The starting design is an 87-residue minibinder that sits against an N-acetyltransferase from Flavobacterium, using two helices and the loops at either end of its chain.

Target sequence: MIKKIKPYLKVKKIDVLIYYMTPDFVTAFPSLDYQIDKQGIDANKTKYSITIDSICIHKSFLFKKLNILKLIDRKGPTIGDCVTIPEYKGKSIYPFVINHIAKEVLKEDNEVFIIVNSDNVSSIRGIEKAGFKLHTRIKAKRFLLFYYNVNRKA

Starting design: EEEEFEIDKDMTLQGFKTFMVAFKDLNAELHKEFMAKVAAAPKGLSGPQLHQMFADFVKANRERFLKAIKKYSIENEVSSEEAPEEQ

In silico complex, binder last:
């Protein structure tokens, strides 16, 4: 479900990297001493979070379907909307969590995706550190939920 | 907020054709109305002129497009397309 629809009334420039993981190259990541809590939000969305002293220091979400994946003839599942609070950045929490989610998803599915802006260098490093590989780069424009002038590079 | 319906002047002809197919899927009535305006226009419209016609159409029908987007997202279970932010 789209929560905010007004941004879809403007043209948005898209330049993203689509990363993926499959059972063929799923990678172990060093265990960190953080407990990841899982909560189903709705039929499409699952929340994964870490709470320390009643403070949520990290959250990530898993989506069963994500519209942009239609551009590569896929539906999902996709990890997204990840946030680590500033005090806990630089501790490998992001790659730890997304690796954890990916391993869980890959027990039931053949692939899992992450989408990242091509200029988000820090997130790209974490995604690759977690064992994801680049699938496709997408450059496009978006208006009214739809993509045009699409350019794909594998 | 005030300039919501800016059209992309760099949209290719093929990009616009693809978008018009998706537009029909969004709301067939709006699509039919726009295509009728295009058919009534003088022949020889340039790409930028056609794109401006569409931008004006969206602006004139703002509430109908907002309702169409909301209905479409519910019926098709569309989730956020925002890339993840991290660090």
């Amino acid at each position: 479900m789209i929560k905010k629809i007004k941004p879809y009334l403007k043209v948005k420039k898209i330049d993203v990297l689509i990363y993926y993981m499959t059972p063929d190259f799923v990678t172990a990541f060093p265990s960190l001493d953080y407990q990841i809590d899982k909560q189903g939000i709705d039929a499409n969305k699952t929340k994964y979070s870490i709470t320390i002293d009643s403070i949520c220091i990290h959250k990530s979400f898993l989506f069963k379907k994500l519209n942009i994946l239609k551009l590569i003839d896929r539906k999902g599942p996709t990890i997204g909307d990840c946030v680590t609070i500033p005090e806990y950045k630089g501790k490998s929490i992001y790659p730890f969590v997304i690796n954890h989610i990916a391993k869980e998803v890959l027990k039931e599915d053949n692939e899992v995706f992450i989408i990242v802006n091509s200029d988000n260098v820090s997130s790209i490093r974490g995604i690759e550190k977690a064992g994801f590989k680049l699938h496709t780069r997408i450059k496009a424009k978006r208006f009214l939920l739809f993509y045009y002038n699409v350019n794909r590079k594998a | 907020e005030e300039e919501e319906f800016e059209i992309d002047k760099d949209m290719t002809l093929q990009g616009f054709k693809t978008f018009m197919v998706a537009f029909k899927d969004l709301n067939a009535e709006l699509h039919k109305e726009f295509m009728a305006k295009v058919a009534a226009a003088p022949k020889g419209l340039s790409g930028p002129q056609l794109h401006q016609m569409f931008a004006d159409f969206v602006k004139a029908n703002r509430e109908r497009f907002l309702k169409a987007i909301k209905k479409y997202s519910i019926e098709n279970e569309v989730s956020s397309e925002e890339a993840p932010e991290e660090q």

All structures and effects described here come from prediction rather than measurement, and real binding may differ. The binder's first and third helices gather hydrophobic side chains around the target's Phe143, Leu144 and Phe146, and the third also covers the target's Ile5 and Leu9. Binder Asp8 forms a salt bridge with target Lys141, while the acidic C-terminal tail trails across the neighboring surface.

The first variant makes the tail edit E81L, and predicted affinity rises. The glutamate's salt bridge with target Arg142 gives way to a leucine that only grazes target Leu66 and Ile115. These light contacts hardly explain the gain, which may owe more to an accompanying shift in pose. This variant becomes the incumbent, the design on which further edits are made.

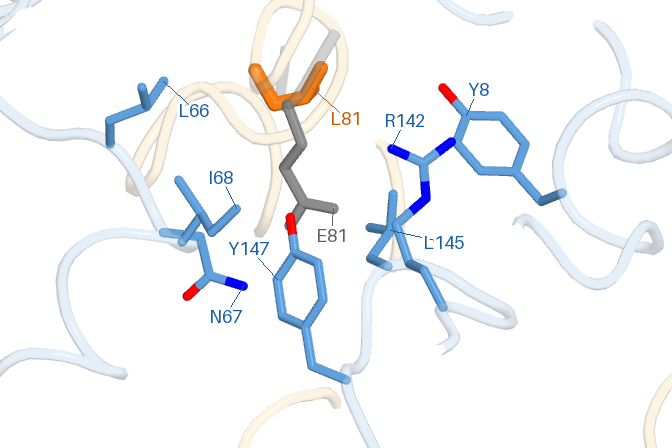
E81L near target Leu66 and Arg142, with the old side chain gray, the new one orange and target residues blue. Dashes in these pictures mark polar contacts in a single prediction; a bond that most other predictions lack is treated as absent in the text.

F19M, in the first helix, brings a predicted gain and is carried forward. Methionine keeps the ring's contacts with target Phe143 and Phe146 and adds target Tyr148. Binder Thr18, Phe23 and Phe54 also gain contacts in this aromatic patch, suggesting that a flexible chain lets its neighbors settle closer.

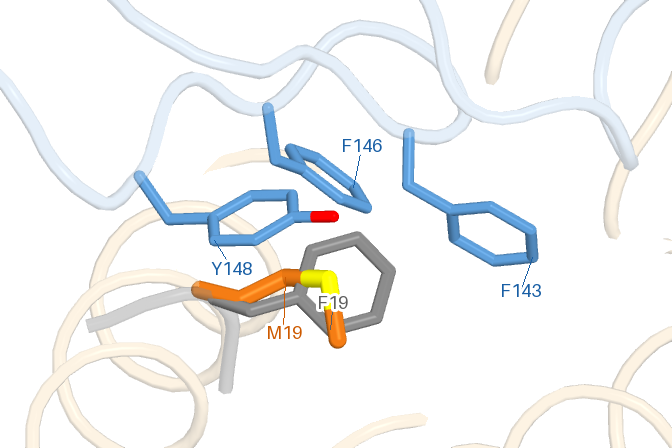
F19M among target Phe143, Phe146 and Tyr148.

Pairing the reversal M19F with E77Y gives a large predicted loss. In the incumbent, binder Met19 lies in the aromatic patch and binder Glu77 meets target Asn44, Phe63 and Asn67. The variant cannot be placed reliably on the target, so no contacts explain the loss, and both edits are dropped.

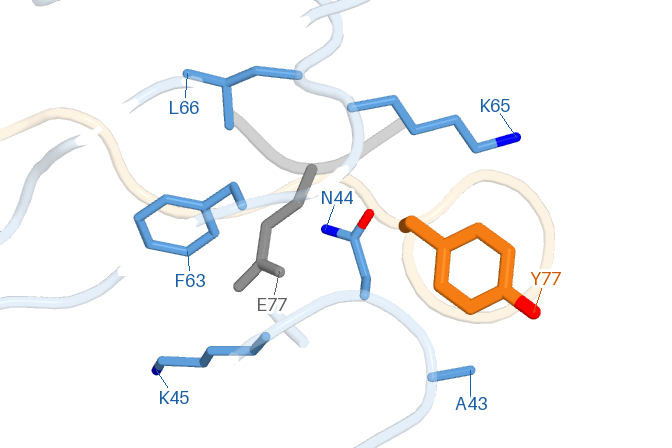
E77Y beside target Asn44, Phe63 and Lys65.

M11W with L66Y is predicted to diminish binding sharply. The loop tryptophan still meets target Tyr148, but the tyrosine in the third helix retains only target Lys4, where leucine also reached Lys3 and Ile5. The pose moves, perhaps to accommodate the added bulk, though neither edit can be blamed alone.

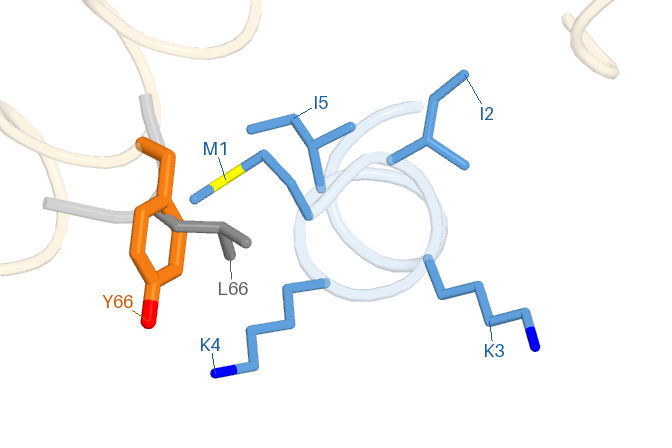
L66Y beside target Lys3, Lys4 and Ile5.

F5M, in the N-terminal loop, leaves predicted affinity about the same and is not kept. Either hydrophobic side chain rests against target Leu9, so that contact appears not to need a ring.

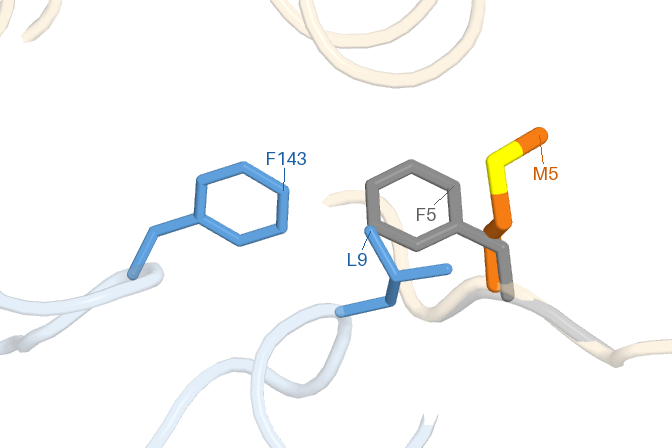
F5M with target Leu9 and Phe143.

Together, E75Q and Q87D are computed to be neutral. Binder position 75 skims target Lys65 before and after, and the terminal residue remains loosely near target Gly90 and Ser122. Charge seems to matter little at such marginal contacts.

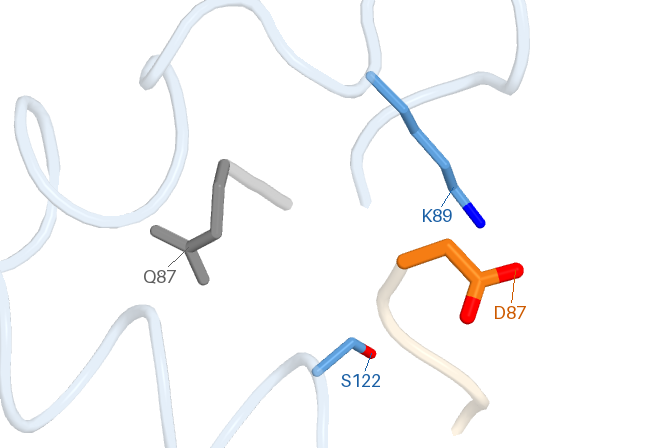
Q87D near target Lys89 and Ser122, with the old binder laid onto the new pose.

Q87S makes no appreciable difference to predicted binding. Serine gives up the glutamine's faint contacts with target Gly90 and Ser122, which implies that they contribute little.

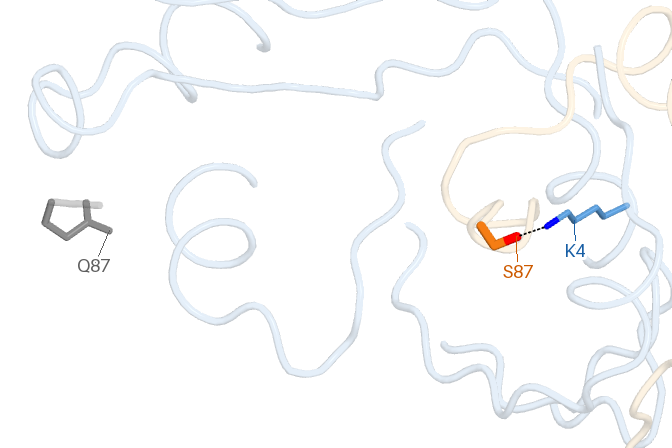
Q87S and target Lys4, with the old binder superimposed on the new pose.

With P84E, predicted affinity holds steady. The tail proline lies against target Cys82, Val83 and Tyr94, whereas glutamate only brushes target Thr84 and Ser122. The pose changes, and new contacts, including a salt bridge from binder Glu77 to target Arg142, may compensate. The incumbent stands.

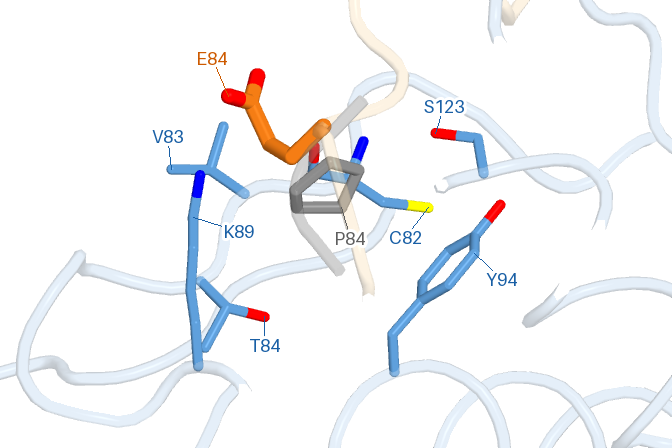
P84E with target Cys82, Val83, Thr84 and Tyr94.

The combination of A22L and E82I is computed to be unfavorable. Leucine in the first helix meets target Phe146 as alanine did, and isoleucine trades the glutamate's glancing contact with target Cys82 for packing against target Phe63 and Leu66. Elsewhere, binder Thr18 and Tyr72 lose their packing on target Tyr148 and Asn67, respectively. These losses may outweigh the new packing, but the two edits' effects cannot be separated.

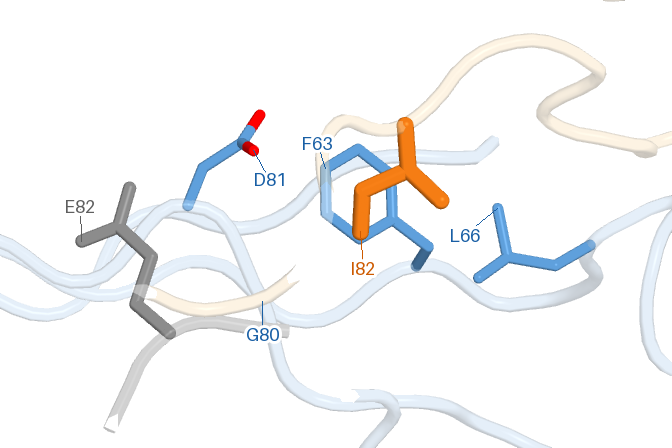
E82I near target Phe63 and Leu66, with the old binder overlaid on the new pose.

E77G, just past the third helix, is predicted to boost binding greatly and enters the incumbent. Glycine keeps the backbone hydrogen bond with target Asn67, sheds contacts with target Asn44 and Phe63, and removes a negative charge close to target Asp42. The pose shifts, and hydrogen bonds form from binder Asn76, Ser80 and Leu81 to target Leu66, Asp81 and Arg142, respectively. Relief of repulsion and a freer backbone plausibly both help the tail settle.

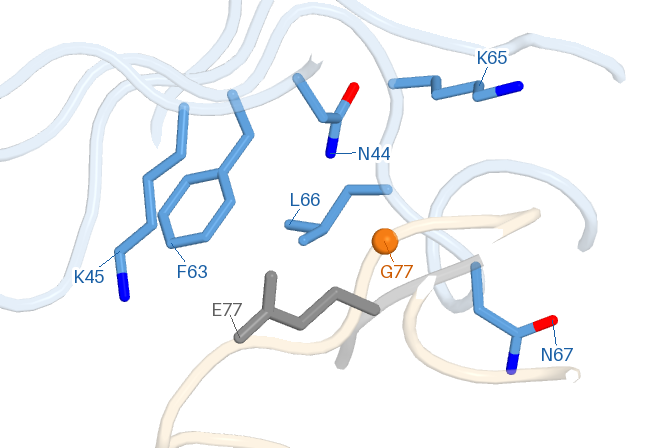
E77G beside target Asn44, Phe63, Leu66 and Asn67.

D10G has essentially no predicted effect and is not retained. The loop aspartate only grazes target Lys141 and glycine makes no lasting contact, so this pairing of opposite charges appears dispensable.

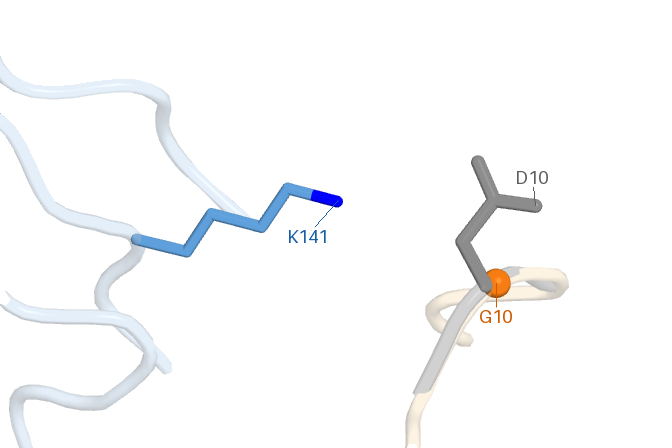
D10G beside target Lys141.

With E82R, predicted affinity falls. In the incumbent's pose, the glutamate nestles against target Asn67, Ile68 and Tyr147 and hydrogen-bonds to all three, reaching Ile68 through its backbone. Arginine replaces this network with a backbone hydrogen bond to target Asn117. The site probably suits a hydrogen-bond acceptor, a role that the arginine side chain cannot fill.

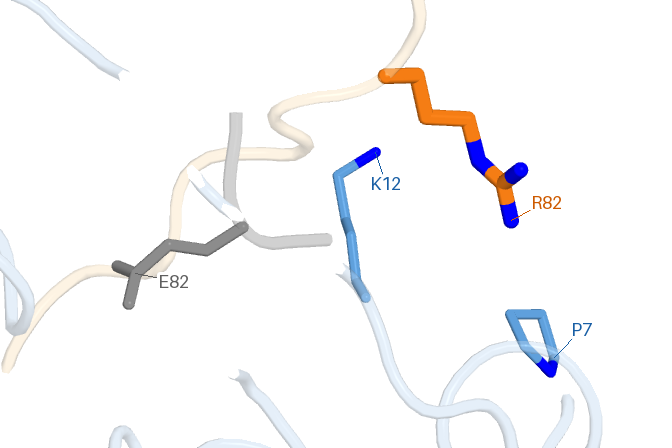
E82R with target Pro7 and Lys12, the old binder laid onto the new pose.

G15W, in the first helix, produces a large predicted loss. Glycine lies lightly against target Tyr148 and Asn149, and tryptophan packs against target Tyr147 and Tyr148. However, binder Met19, Phe23 and His51 lose contacts with target Tyr148, Phe146 and Phe143, respectively, as though the bulky ring props the hydrophobic interface open.

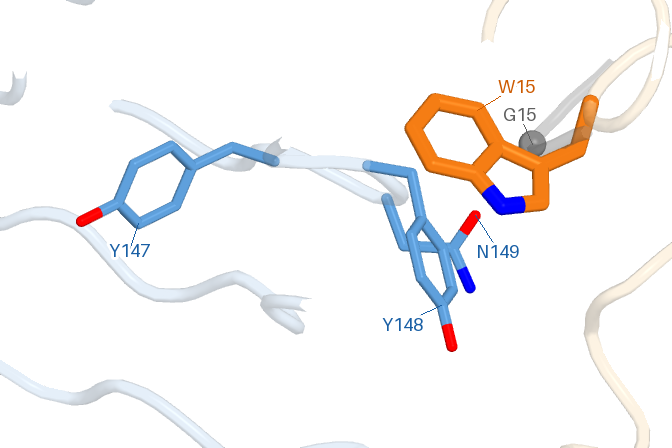
G15W with target Tyr147, Tyr148 and Asn149.

S80A leaves predicted binding much as it was. The tail loses the serine's side-chain hydrogen bond to target Asp81 but keeps the backbone one, so the hydroxyl seems unnecessary.

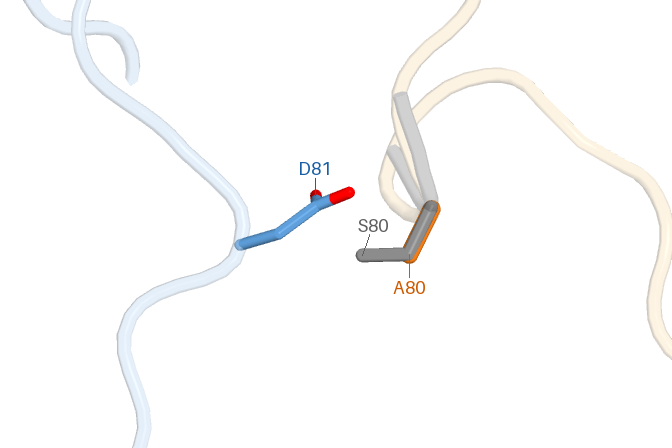
S80A beside target Asp81.

L66M is computed to be neutral, and the incumbent remains. Methionine releases target Lys3 but holds target Lys4 and Ile5. The earlier tyrosine lost the Ile5 contact, which may be the more useful one, although that variant carried a second edit.

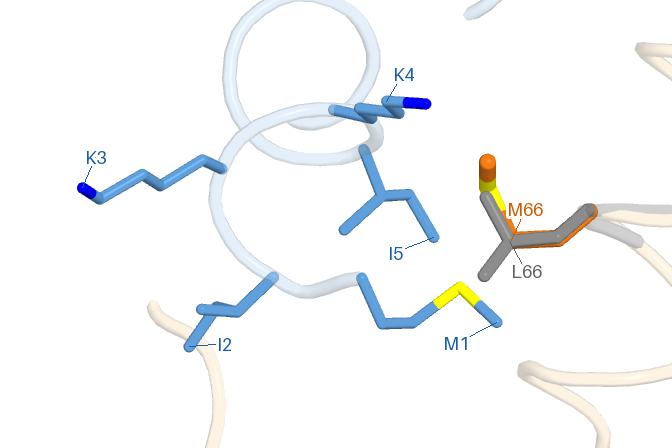
L66M against target Lys3, Lys4 and Ile5.

F5A with E86Y is computed to be favorable, and both edits are carried forward. Binder Phe5 has no stable target contact in the incumbent's pose, whereas alanine meets target Leu9, and the adjacent binder Glu6 gains target Val11. In the tail, tyrosine loses the glutamate's slight touch on target Lys3 and finds no steady partner. The contacts suggest a closer fit of the N-terminal loop, but neither edit is tested alone.

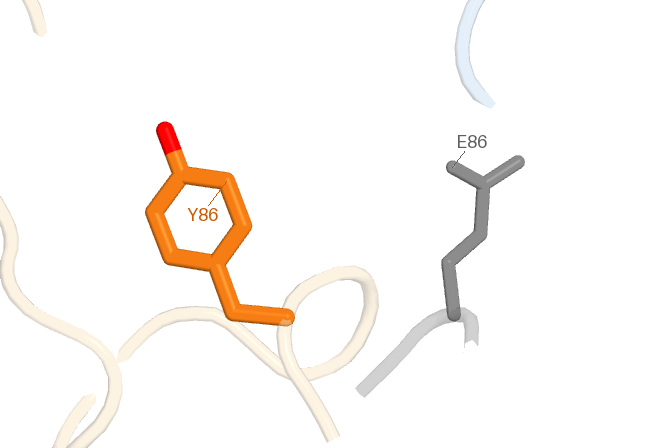
E86Y, with the old binder overlaid on the new pose and no target residue near enough to be drawn.

F23W barely moves predicted affinity and is not kept. Either ring reaches from the first helix to target Phe146. With tryptophan, binder Met19 and Phe54 lose that partner while binder Tyr72 gains it, so the packing seems merely redistributed.

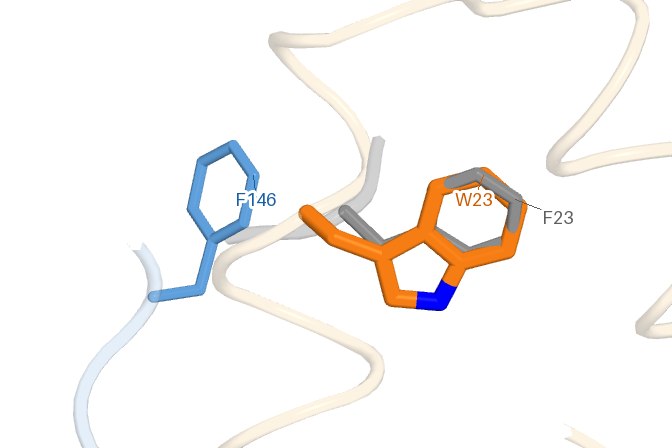
F23W against target Phe146.

When M11V and G77F are combined, predicted affinity falls steeply. Valine preserves the methionine's contact with target Tyr148, but phenylalanine loses the backbone hydrogen bond to target Asn67 and only skims target Asn44 and Lys65. The pose shifts, and binder Glu75 and Asn76 also lose backbone hydrogen bonds. This points toward position 77, although a contribution from M11V cannot be excluded.

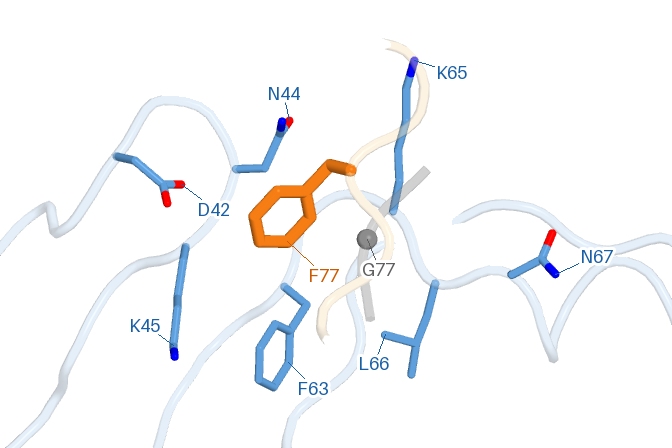
G77F near target Asn44, Lys65 and Asn67.

The best design of the series carries F5A, F19M, E77G, E81L and E86Y. Its interface is modelled with confidence, and its predicted gain over the start is large.

Final design: EEEEAEIDKDMTLQGFKTMMVAFKDLNAELHKEFMAKVAAAPKGLSGPQLHQMFADFVKANRERFLKAIKKYSIENGVSSLEAPEYQ

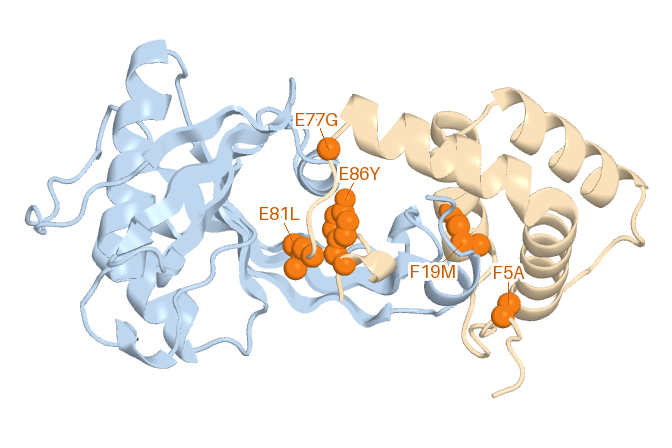
The final complex, with the target pale blue, the binder pale orange and side chains that differ from the start as orange spheres.

The predictions favor a binder that fits closely around the target's Phe143, Phe146 and Tyr148. A flexible methionine at binder position 19 suits this patch, supported by Met11, Ala22, Phe23, Leu26 and Phe54, with the binder's Asp8 pairing with target Lys141 at its edge. Aliphatic side chains at binder positions 58, 66 and 69 cover the target's Ile5, Tyr8 and Leu9. In the tail, the predictions favor glycine at 77, where the backbone bonds to target Asn67, leucine at 81 against target Ile115, and glutamate at 82 to accept hydrogen bonds. Binder positions 10, 80 and 87 tolerate the edits tried. The things to avoid are bulk at binder position 15, arginine at 82 and an acidic side chain at 77, along with aromatic rings at 77, for which the evidence comes only from paired edits.